Mutating a nanobody against a gelsolin-like protein

The target is a gelsolin-like domain-containing protein from a Candidatus Lokiarchaeota archaeon.

Target sequence: MSMLEKQFLLFKIEEENEDFVEIEVEDGPIHMLLDKFFIFIIVDPEEKKIWIWHGENASIRKKFIAAQKAPEIRDNYGVDFKITAIDEGSEPSEFKKLVGL

Starting nanobody, numbered sequentially along the chain: QVQLQESGGGLVQPGGSLRLSCAASGGTFGTYFMSWVRQAPGEGREWVSSIDENSGEAFYADSVKGRFTIARDNVKNTLYLLMDSLKSDDTAVYYCAKFTRDDEGEITAHWGQGTQVTVSS

Backbone model:
Amino acid sequence: MSMLEKQFLLFKIEEENEDFVEIEVEDGPIHMLLDKFFIFIIVDPEEKKIWIWHGENASIRKKFIAAQKAPEIRDNYGVDFKITAIDEGSEPSEFKKLVGL
Amino acid sequence: QVQLQESGGGLVQPGGSLRLSCAASGGTFGTYFMSWVRQAPGEGREWVSSIDENSGEAFYADSVKGRFTIARDNVKNTLYLLMDSLKSDDTAVYYCAKFTRDDEGEITAHWGQGTQVTVSS
Repeated sequence: MSMLEKQFLLFKIEEENEDFVEIEVEDGPIHMLLDKFFIFIIVDPEEKKIWIWHGENASIRKKFIAAQKAPEIRDNYGVDFKITAIDEGSEPSEFKKLVGL
Repeated sequence: QVQLQESGGGLVQPGGSLRLSCAASGGTFGTYFMSWVRQAPGEGREWVSSIDENSGEAFYADSVKGRFTIARDNVKNTLYLLMDSLKSDDTAVYYCAKFTRDDEGEITAHWGQGTQVTVSS
């Protein structure tokens, strides 16, 4: 078990193939990688949470893809992970701490 | 606690039509998305169609566009898939899925047991 913050995983939702791509998280805060036109899935293994962050201008199609793909990602980590969808501008405090807002 | 029951599958000739139903019951419903997903023998699951429960916007896989229609009856709490111009490639078990989002944003996926659609001459 690693206590390093680099254990978080970040995925960006892609409409073209109805899929996702992993984004490498560098030493900076995760929030700088978020983009208002996209949806991101953030996996927090320590807290057993998967966050779906909806950019303010993300399409409805991206929201569906994320909702469908997040359970597939969870299956790689553990069925006890909670999947929570949140919107840009209304992020809960727990998420803000996770991504450095 | 959400329970989904599919029905309406069966054997049909190519070019025929079927209407699948998915009755939702039990628990407290959060609205989000409902979907149809299918699985042919020996294949992985293939997404077919979804509807946003709040906006009513529907969208479809390319393989079924123009032939299938997804619709929801809010009074009966039932999801439909109207399938026209059926082809042998549409043979599969069709599953209904409901994604709920609660007040805290937590998403839960609920799946039905499936209904068999067989298209053969």

All structures and binding effects described here are computed rather than measured.

1. A109L enlarges a CDR3 alanine of the binder that has no persistent contact with the target. If this mutation were made, binding would probably be greatly improved over the starting design, so the mutant becomes the running best. Leu109 finds no regular partner in this structure either. Leucine offers more nonpolar surface, but the contacts do not explain the gain.

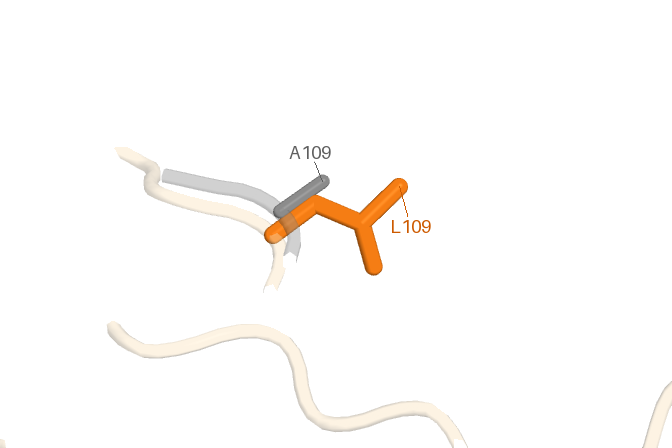
A109L, with the old side chain in gray and the new one in orange; target residues, blue in the close-ups, are too distant to appear here. These views use one predicted model apiece and draw its polar contacts as dashes; the text counts only contacts that most of the models share.

2. F99V replaces a CDR3 ring that rests against the target's helical residues Ala67 and Gln68. The mutation leaves the predicted hold tighter than that of the running best, and is carried forward. Val99 touches target Phe64 and Ala67. Binder Ser35 and Val37 also come against Phe64, while Ser50 switches from that ring to target Ile60. Binder Tyr32 and Asp52 lose Ala67 and Ile60, respectively. A smaller, still nonpolar side chain probably lets the helix settle differently, with Phe64 better enclosed.

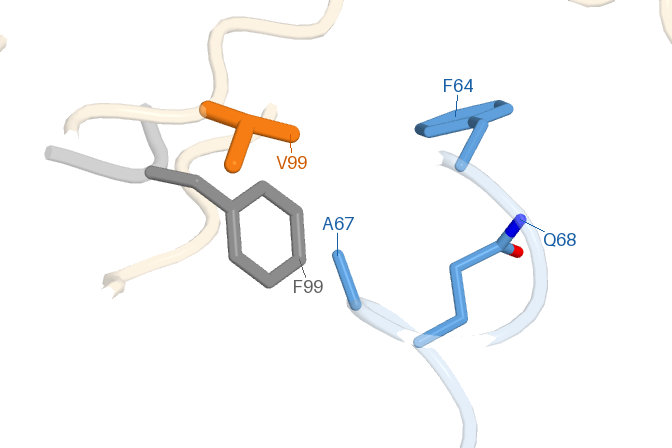
F99V beside target Phe64, Ala67 and Gln68.

3. S50V puts a branched, nonpolar side chain in place of the CDR2 serine lying against target Ile60. With it engineered in, the target is expected to find the binder a far looser partner, and serine stays. Val50 meets target Phe64 instead, while binder Val37 and Ala97 lose that ring and Leu109 loses target Gln68. The added bulk seems to disturb the seating of the helix, costing more than the new contact returns.

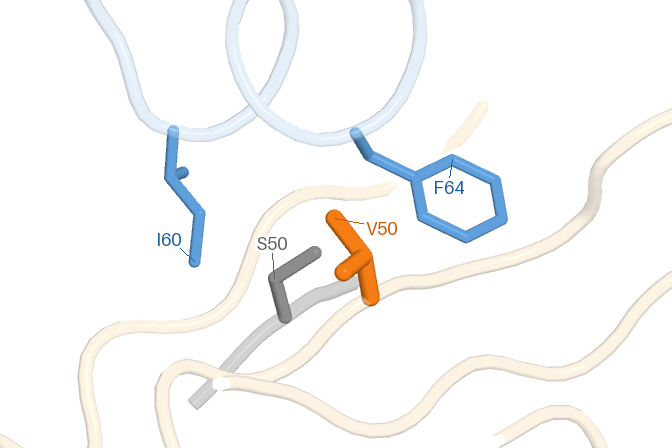
S50V with target Ile60 and Phe64.

4. F59Y adds a hydroxyl to a CDR2 ring that leans on target Ile60. In this mutant the modelled hold is essentially unchanged, and the running best keeps phenylalanine. Tyr59 meets the same isoleucine, which suggests that the ring supplies the contact and the hydroxyl matters little.

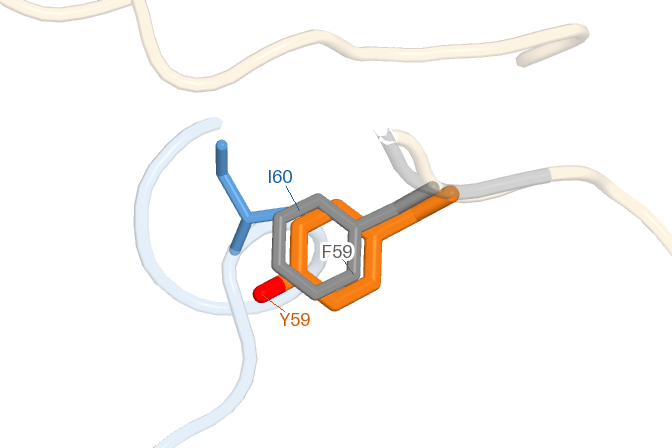
F59Y next to target Ile60.

5. L109I moves the branch point of the CDR3 leucine, which in the running best lies against target Gln68. The mutant is predicted to bind worse, so leucine is retained. Ile109 contacts target Phe64 in place of Gln68. The two side chains match in size and are similarly hydrophobic, so shape is the likely cause: branching next to the backbone may suit this spot less well.

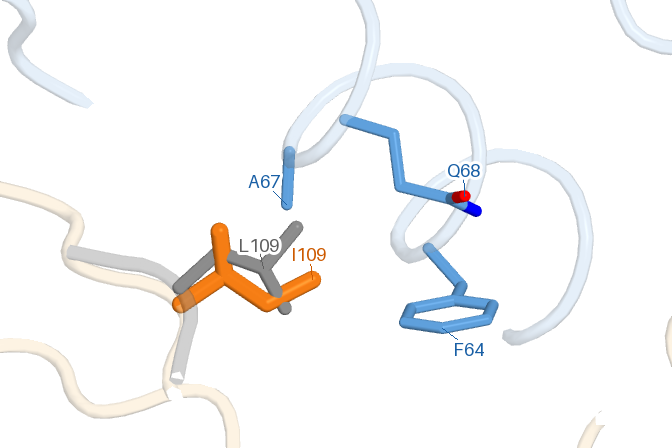
L109I with target Phe64, Ala67 and Gln68.

6. D52V removes the charge from a CDR2 residue that only grazes target Ile60. Grafting it onto the running best leaves the computed grip about the same, and it is not adopted. Val52 is just as marginal a neighbour of Ile60. The position is probably too peripheral for a hydrophobic side chain to bury useful surface.

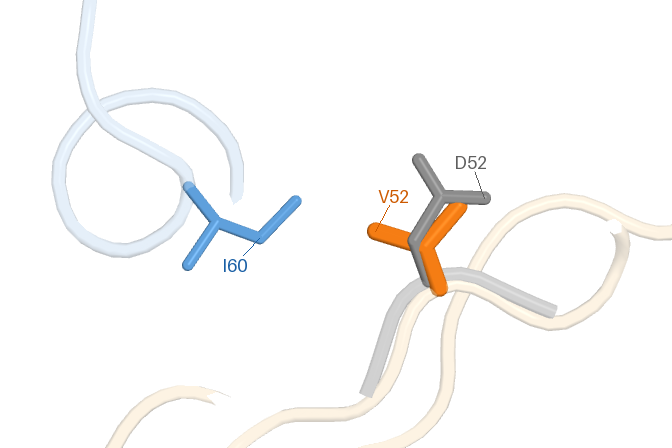
D52V and target Ile60.

7. S35M lengthens the small CDR1 side chain that sits against target Phe64. Were it made, binding would probably be severely compromised, so the running best stands. Met35 reaches to target Gln68, and binder Ser50 and Phe59 now touch Phe64. Binder Phe33 trades target Ile60 and Lys63 for Ala67, and the hydrogen bond from binder Tyr32 to target His54 is lost. Such widespread change suggests that methionine does not fit the serine's space and shifts the whole interface.

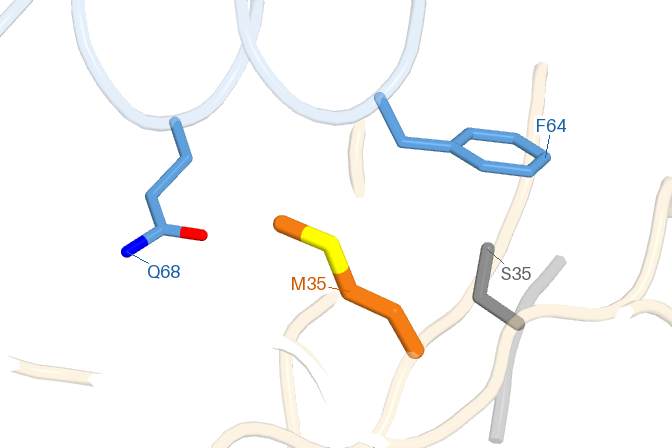
S35M with target Phe64 and Gln68.

8. S35G strips the side chain from that same binder serine beside target Phe64. This leaves the predicted hold far looser than that of the running best, and serine again stays. The mutant yields no reliable bound structure, so its contacts cannot be interpreted. Glycine might leave a gap by the ring or make the binder's backbone too flexible, but both are conjecture.

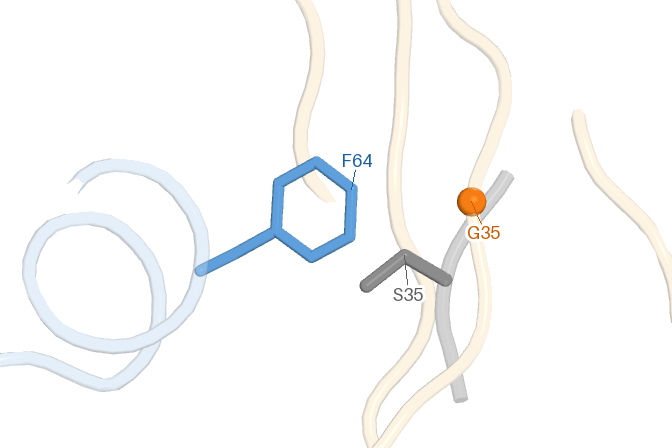
S35G and target Phe64.

9. E104D shortens a CDR3 glutamate that forms a salt bridge with target Lys82. The target is expected to find this mutant much the same partner, and it is not carried forward. Asp104 gives up the bridge and only brushes target Thr84. The ion pair was apparently worth little, as is common when water competes for the charges.

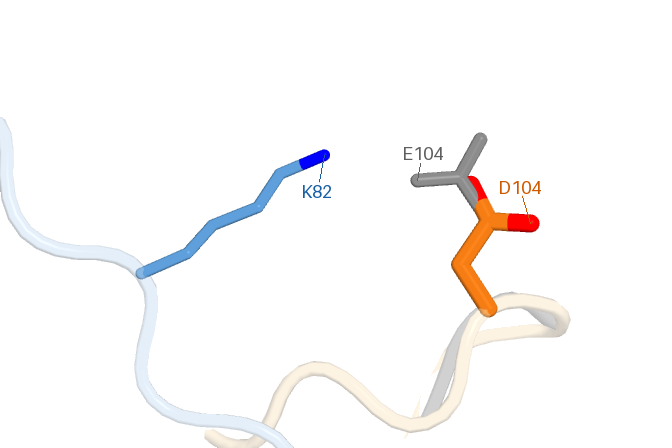
E104D with target Lys82.

10. Y32I replaces the CDR1 tyrosine that both rests on and hydrogen-bonds to His54, in a strand of the target. In this mutant the computed hold is weaker, so tyrosine remains. Ile32 makes no lasting contact with the target. Isoleucine has neither the reach nor the hydroxyl of tyrosine, which probably accounts for the loss, though this mutation cannot separate the two.

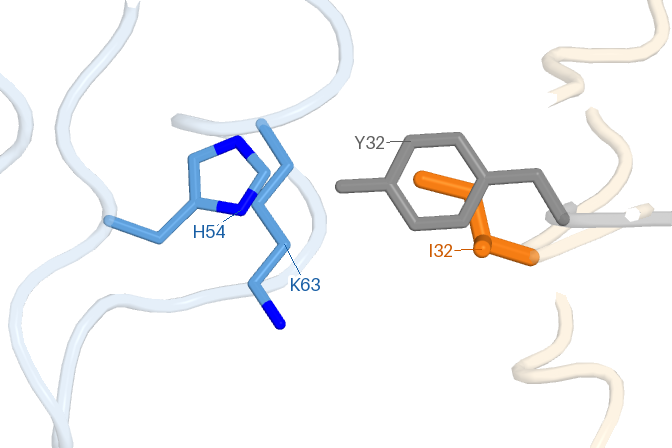
Y32I with target His54 and Lys63.

11. V99E introduces a charge where the CDR3 valine meets target Phe64 and Ala67. The mutant is predicted to bind far worse and is set aside. Glu99 hardly reaches Ala67, and binder Leu109 moves against both of the valine's former partners. Binder Ala97 loses Phe64, and Arg101 loses its hydrogen bond to the backbone of target Ala85. A carboxylate is likely too costly to desolvate against this nonpolar patch, and the disturbance seems to spread along CDR3.

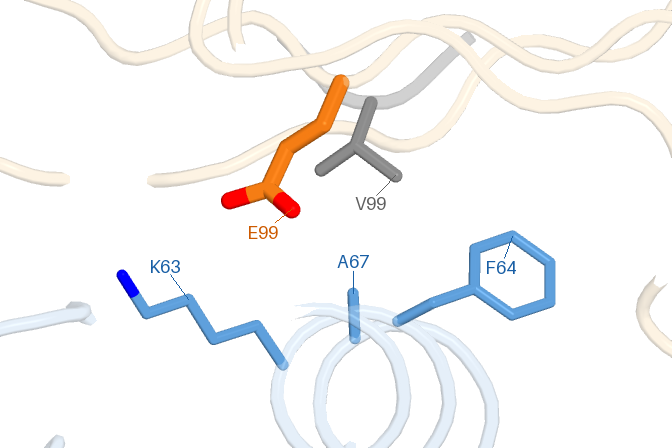
V99E with target Lys63, Phe64 and Ala67.

12. F33E substitutes an acid for the CDR1 ring that spans target Ile60, Lys63 and Phe64. Grafting it onto the running best greatly loosens the modelled grip, so phenylalanine is kept. Glu33 still touches Ile60 and Phe64 but loses Lys63, despite their opposite charges, and binder Trp111 comes away from Phe64. This face of the helix appears to need a broad nonpolar cover more than a counter-charge.

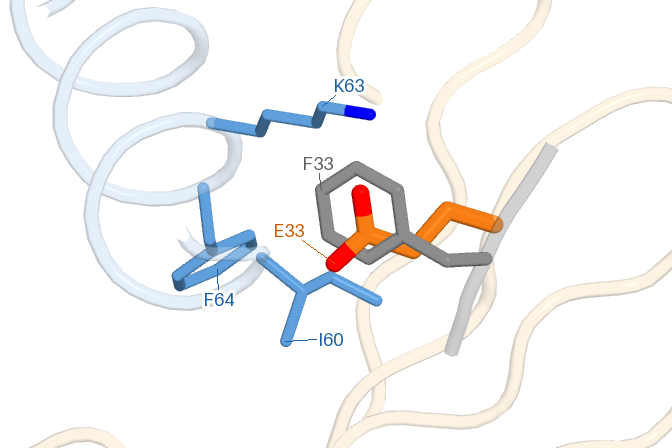
F33E with target Ile60, Lys63 and Phe64.

13. G105L adds a side chain to the CDR3 glycine whose backbone hydrogen-bonds to that of Ala85, in a target strand. If it were made, binding would probably improve, and it joins A109L and F99V in the running best. Leu105 keeps the backbone bond and gains no other regular partner, so the contacts leave the improvement unexplained. One possibility is that a less flexible residue steadies the loop against the strand.

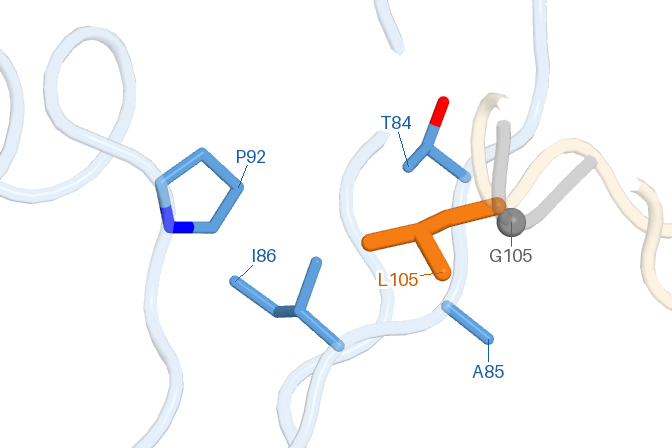
G105L with target Thr84, Ala85, Ile86 and Pro92.

14. S50N places a larger polar side chain at the CDR2 serine that touches target Ile60. It leaves the predicted hold much looser than that of the new running best, and is dropped. Asn50 nevertheless stays against Ile60 and hydrogen-bonds to its backbone, and binder Asp52 gains contact with it too. These contacts do not explain the loss. Since valine also fares badly here, limited room is a more plausible cause than polarity.

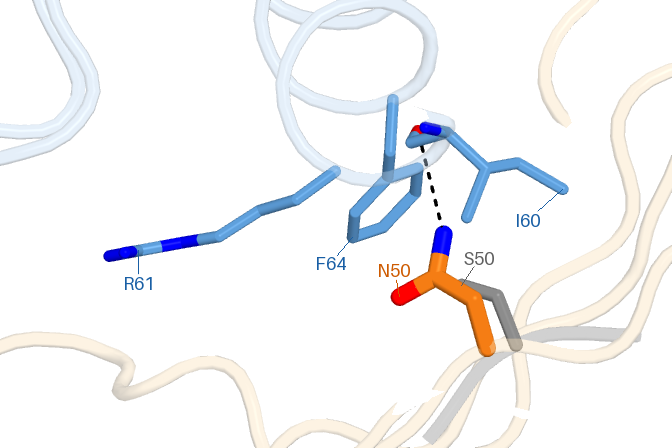
S50N with target Ile60, Arg61 and Phe64.

15. N54S trims a binder CDR2 asparagine that has no regular partner on the target. With this engineered in, the target is expected to find the binder an equivalent partner, and the running best stands. Ser54 also stays out of contact. Elsewhere, binder Tyr32 gains a hydrogen bond to target Lys63, while binder Ile107 loses packing against target Ile52, Ala67 and Ile83. These distant shifts may offset each other or simply reflect variation in the modelled pose.

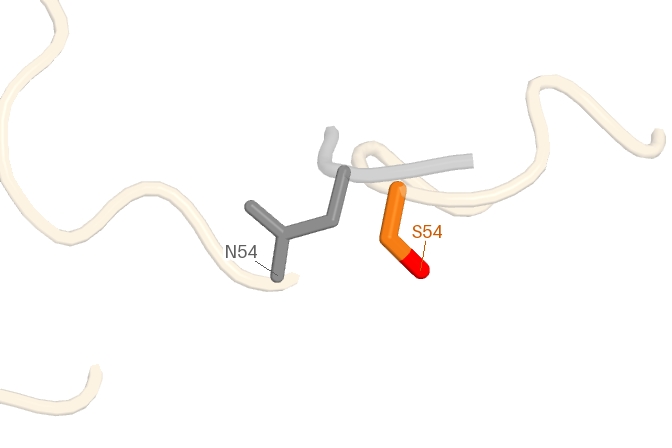
N54S, with no target residue near enough to be drawn.

16. E104D returns with Leu105 now next door, where the binder's glutamate only skims target Lys82 and Thr84. The computed hold is again about the same, and glutamate stays. Asp104 retains just a glancing contact with Thr84. With the same result in both backgrounds, the length of this acidic side chain seems unimportant.

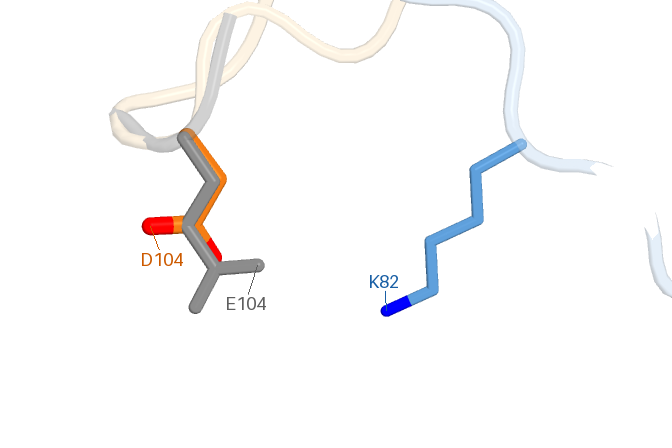
E104D shown with target Lys82.

17. I107V shortens a CDR3 isoleucine that nestles among target Ile52, Ala67, Ile83 and Ala85 and shares a backbone hydrogen bond with Ile83. The mutant is predicted to bind about as well, and is not taken forward. Val107 keeps the backbone bond and the contact with Ala85 but loses the rest. Main-chain pairing may therefore matter more here than the full reach of the side chain.

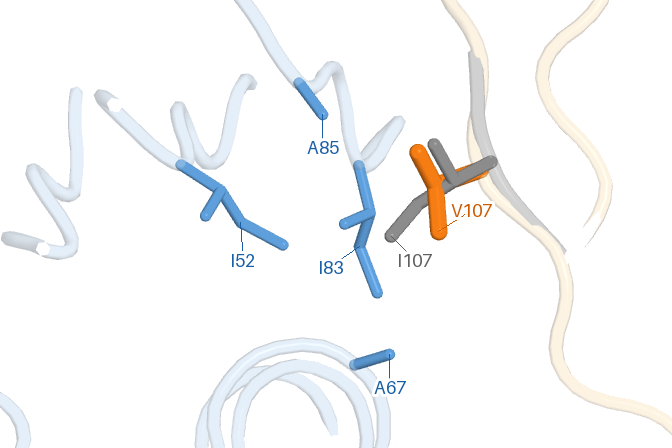
I107V with target Ile52, Ala67, Ile83 and Ala85.

18. T108D brings a negative charge to a CDR3 position where threonine makes no sustained contact with the target. Grafting it onto the running best leaves the predicted grip essentially unchanged, so threonine stays. Asp108 does not engage the target either, which is presumably why the charge is tolerated.

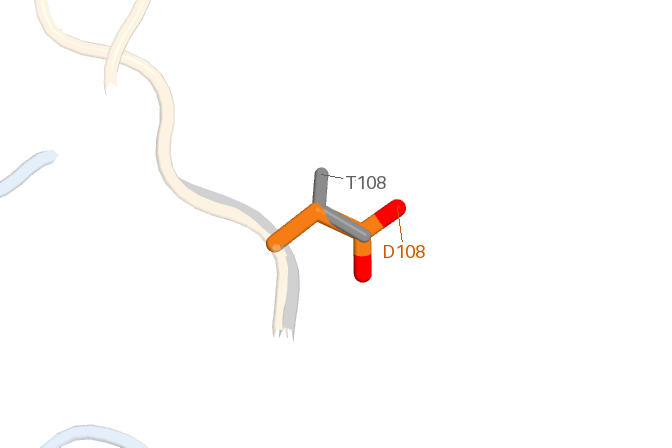
T108D, with no target residue near enough to be drawn.

The best design overall is A109L+F99V+G105L. It is predicted to bind far better than the starting nanobody, and its interface is modelled with confidence.

Final sequence: QVQLQESGGGLVQPGGSLRLSCAASGGTFGTYFMSWVRQAPGEGREWVSSIDENSGEAFYADSVKGRFTIARDNVKNTLYLLMDSLKSDDTAVYYCAKVTRDDELEITLHWGQGTQVTVSS

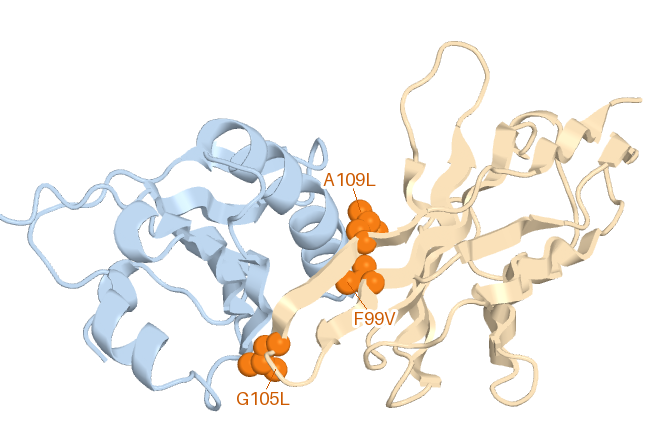
The whole final complex, with the target in pale blue, the binder in pale orange and the side chains of A109L+F99V+G105L as orange spheres.

The predictions favor a close-fitting, largely nonpolar cradle for the target's helical face, centred on Phe64 and running from Ile60 to Gln68. The binder builds it from Phe33, Ser35, Ser50, Phe59, Ala97, Val99 and Leu109, together with the framework residues Val37, Trp47 and Trp111. Among the side chains tried, the preferences are an aromatic ring at binder position 33, a compact hydrophobe at 99, leucine over alanine or isoleucine at 109, and serine at both 35 and 50. Either phenylalanine or tyrosine serves at 59.

Along the target's strands, the predictions favor keeping binder Tyr32 against target His54 and pairing the CDR3 backbone, at 105 and 107, with target Ala85 and Ile83. Leucine does better than glycine at 105, and isoleucine or valine suits 107. Binder Arg101 adds a hydrogen bond to Ala85 and a salt bridge to target Asp87, though no mutant tests its worth directly. The substitutions tried at binder positions 52, 54, 104 and 108 make little predicted difference.

The changes to avoid, on this computed evidence, are acids at binder positions 33 and 99, extra bulk at 35 and 50, and glycine at 35. A new hydrophobic contact or hydrogen bond is no guarantee of better predicted binding, so each mutation is best judged by how the whole interface responds.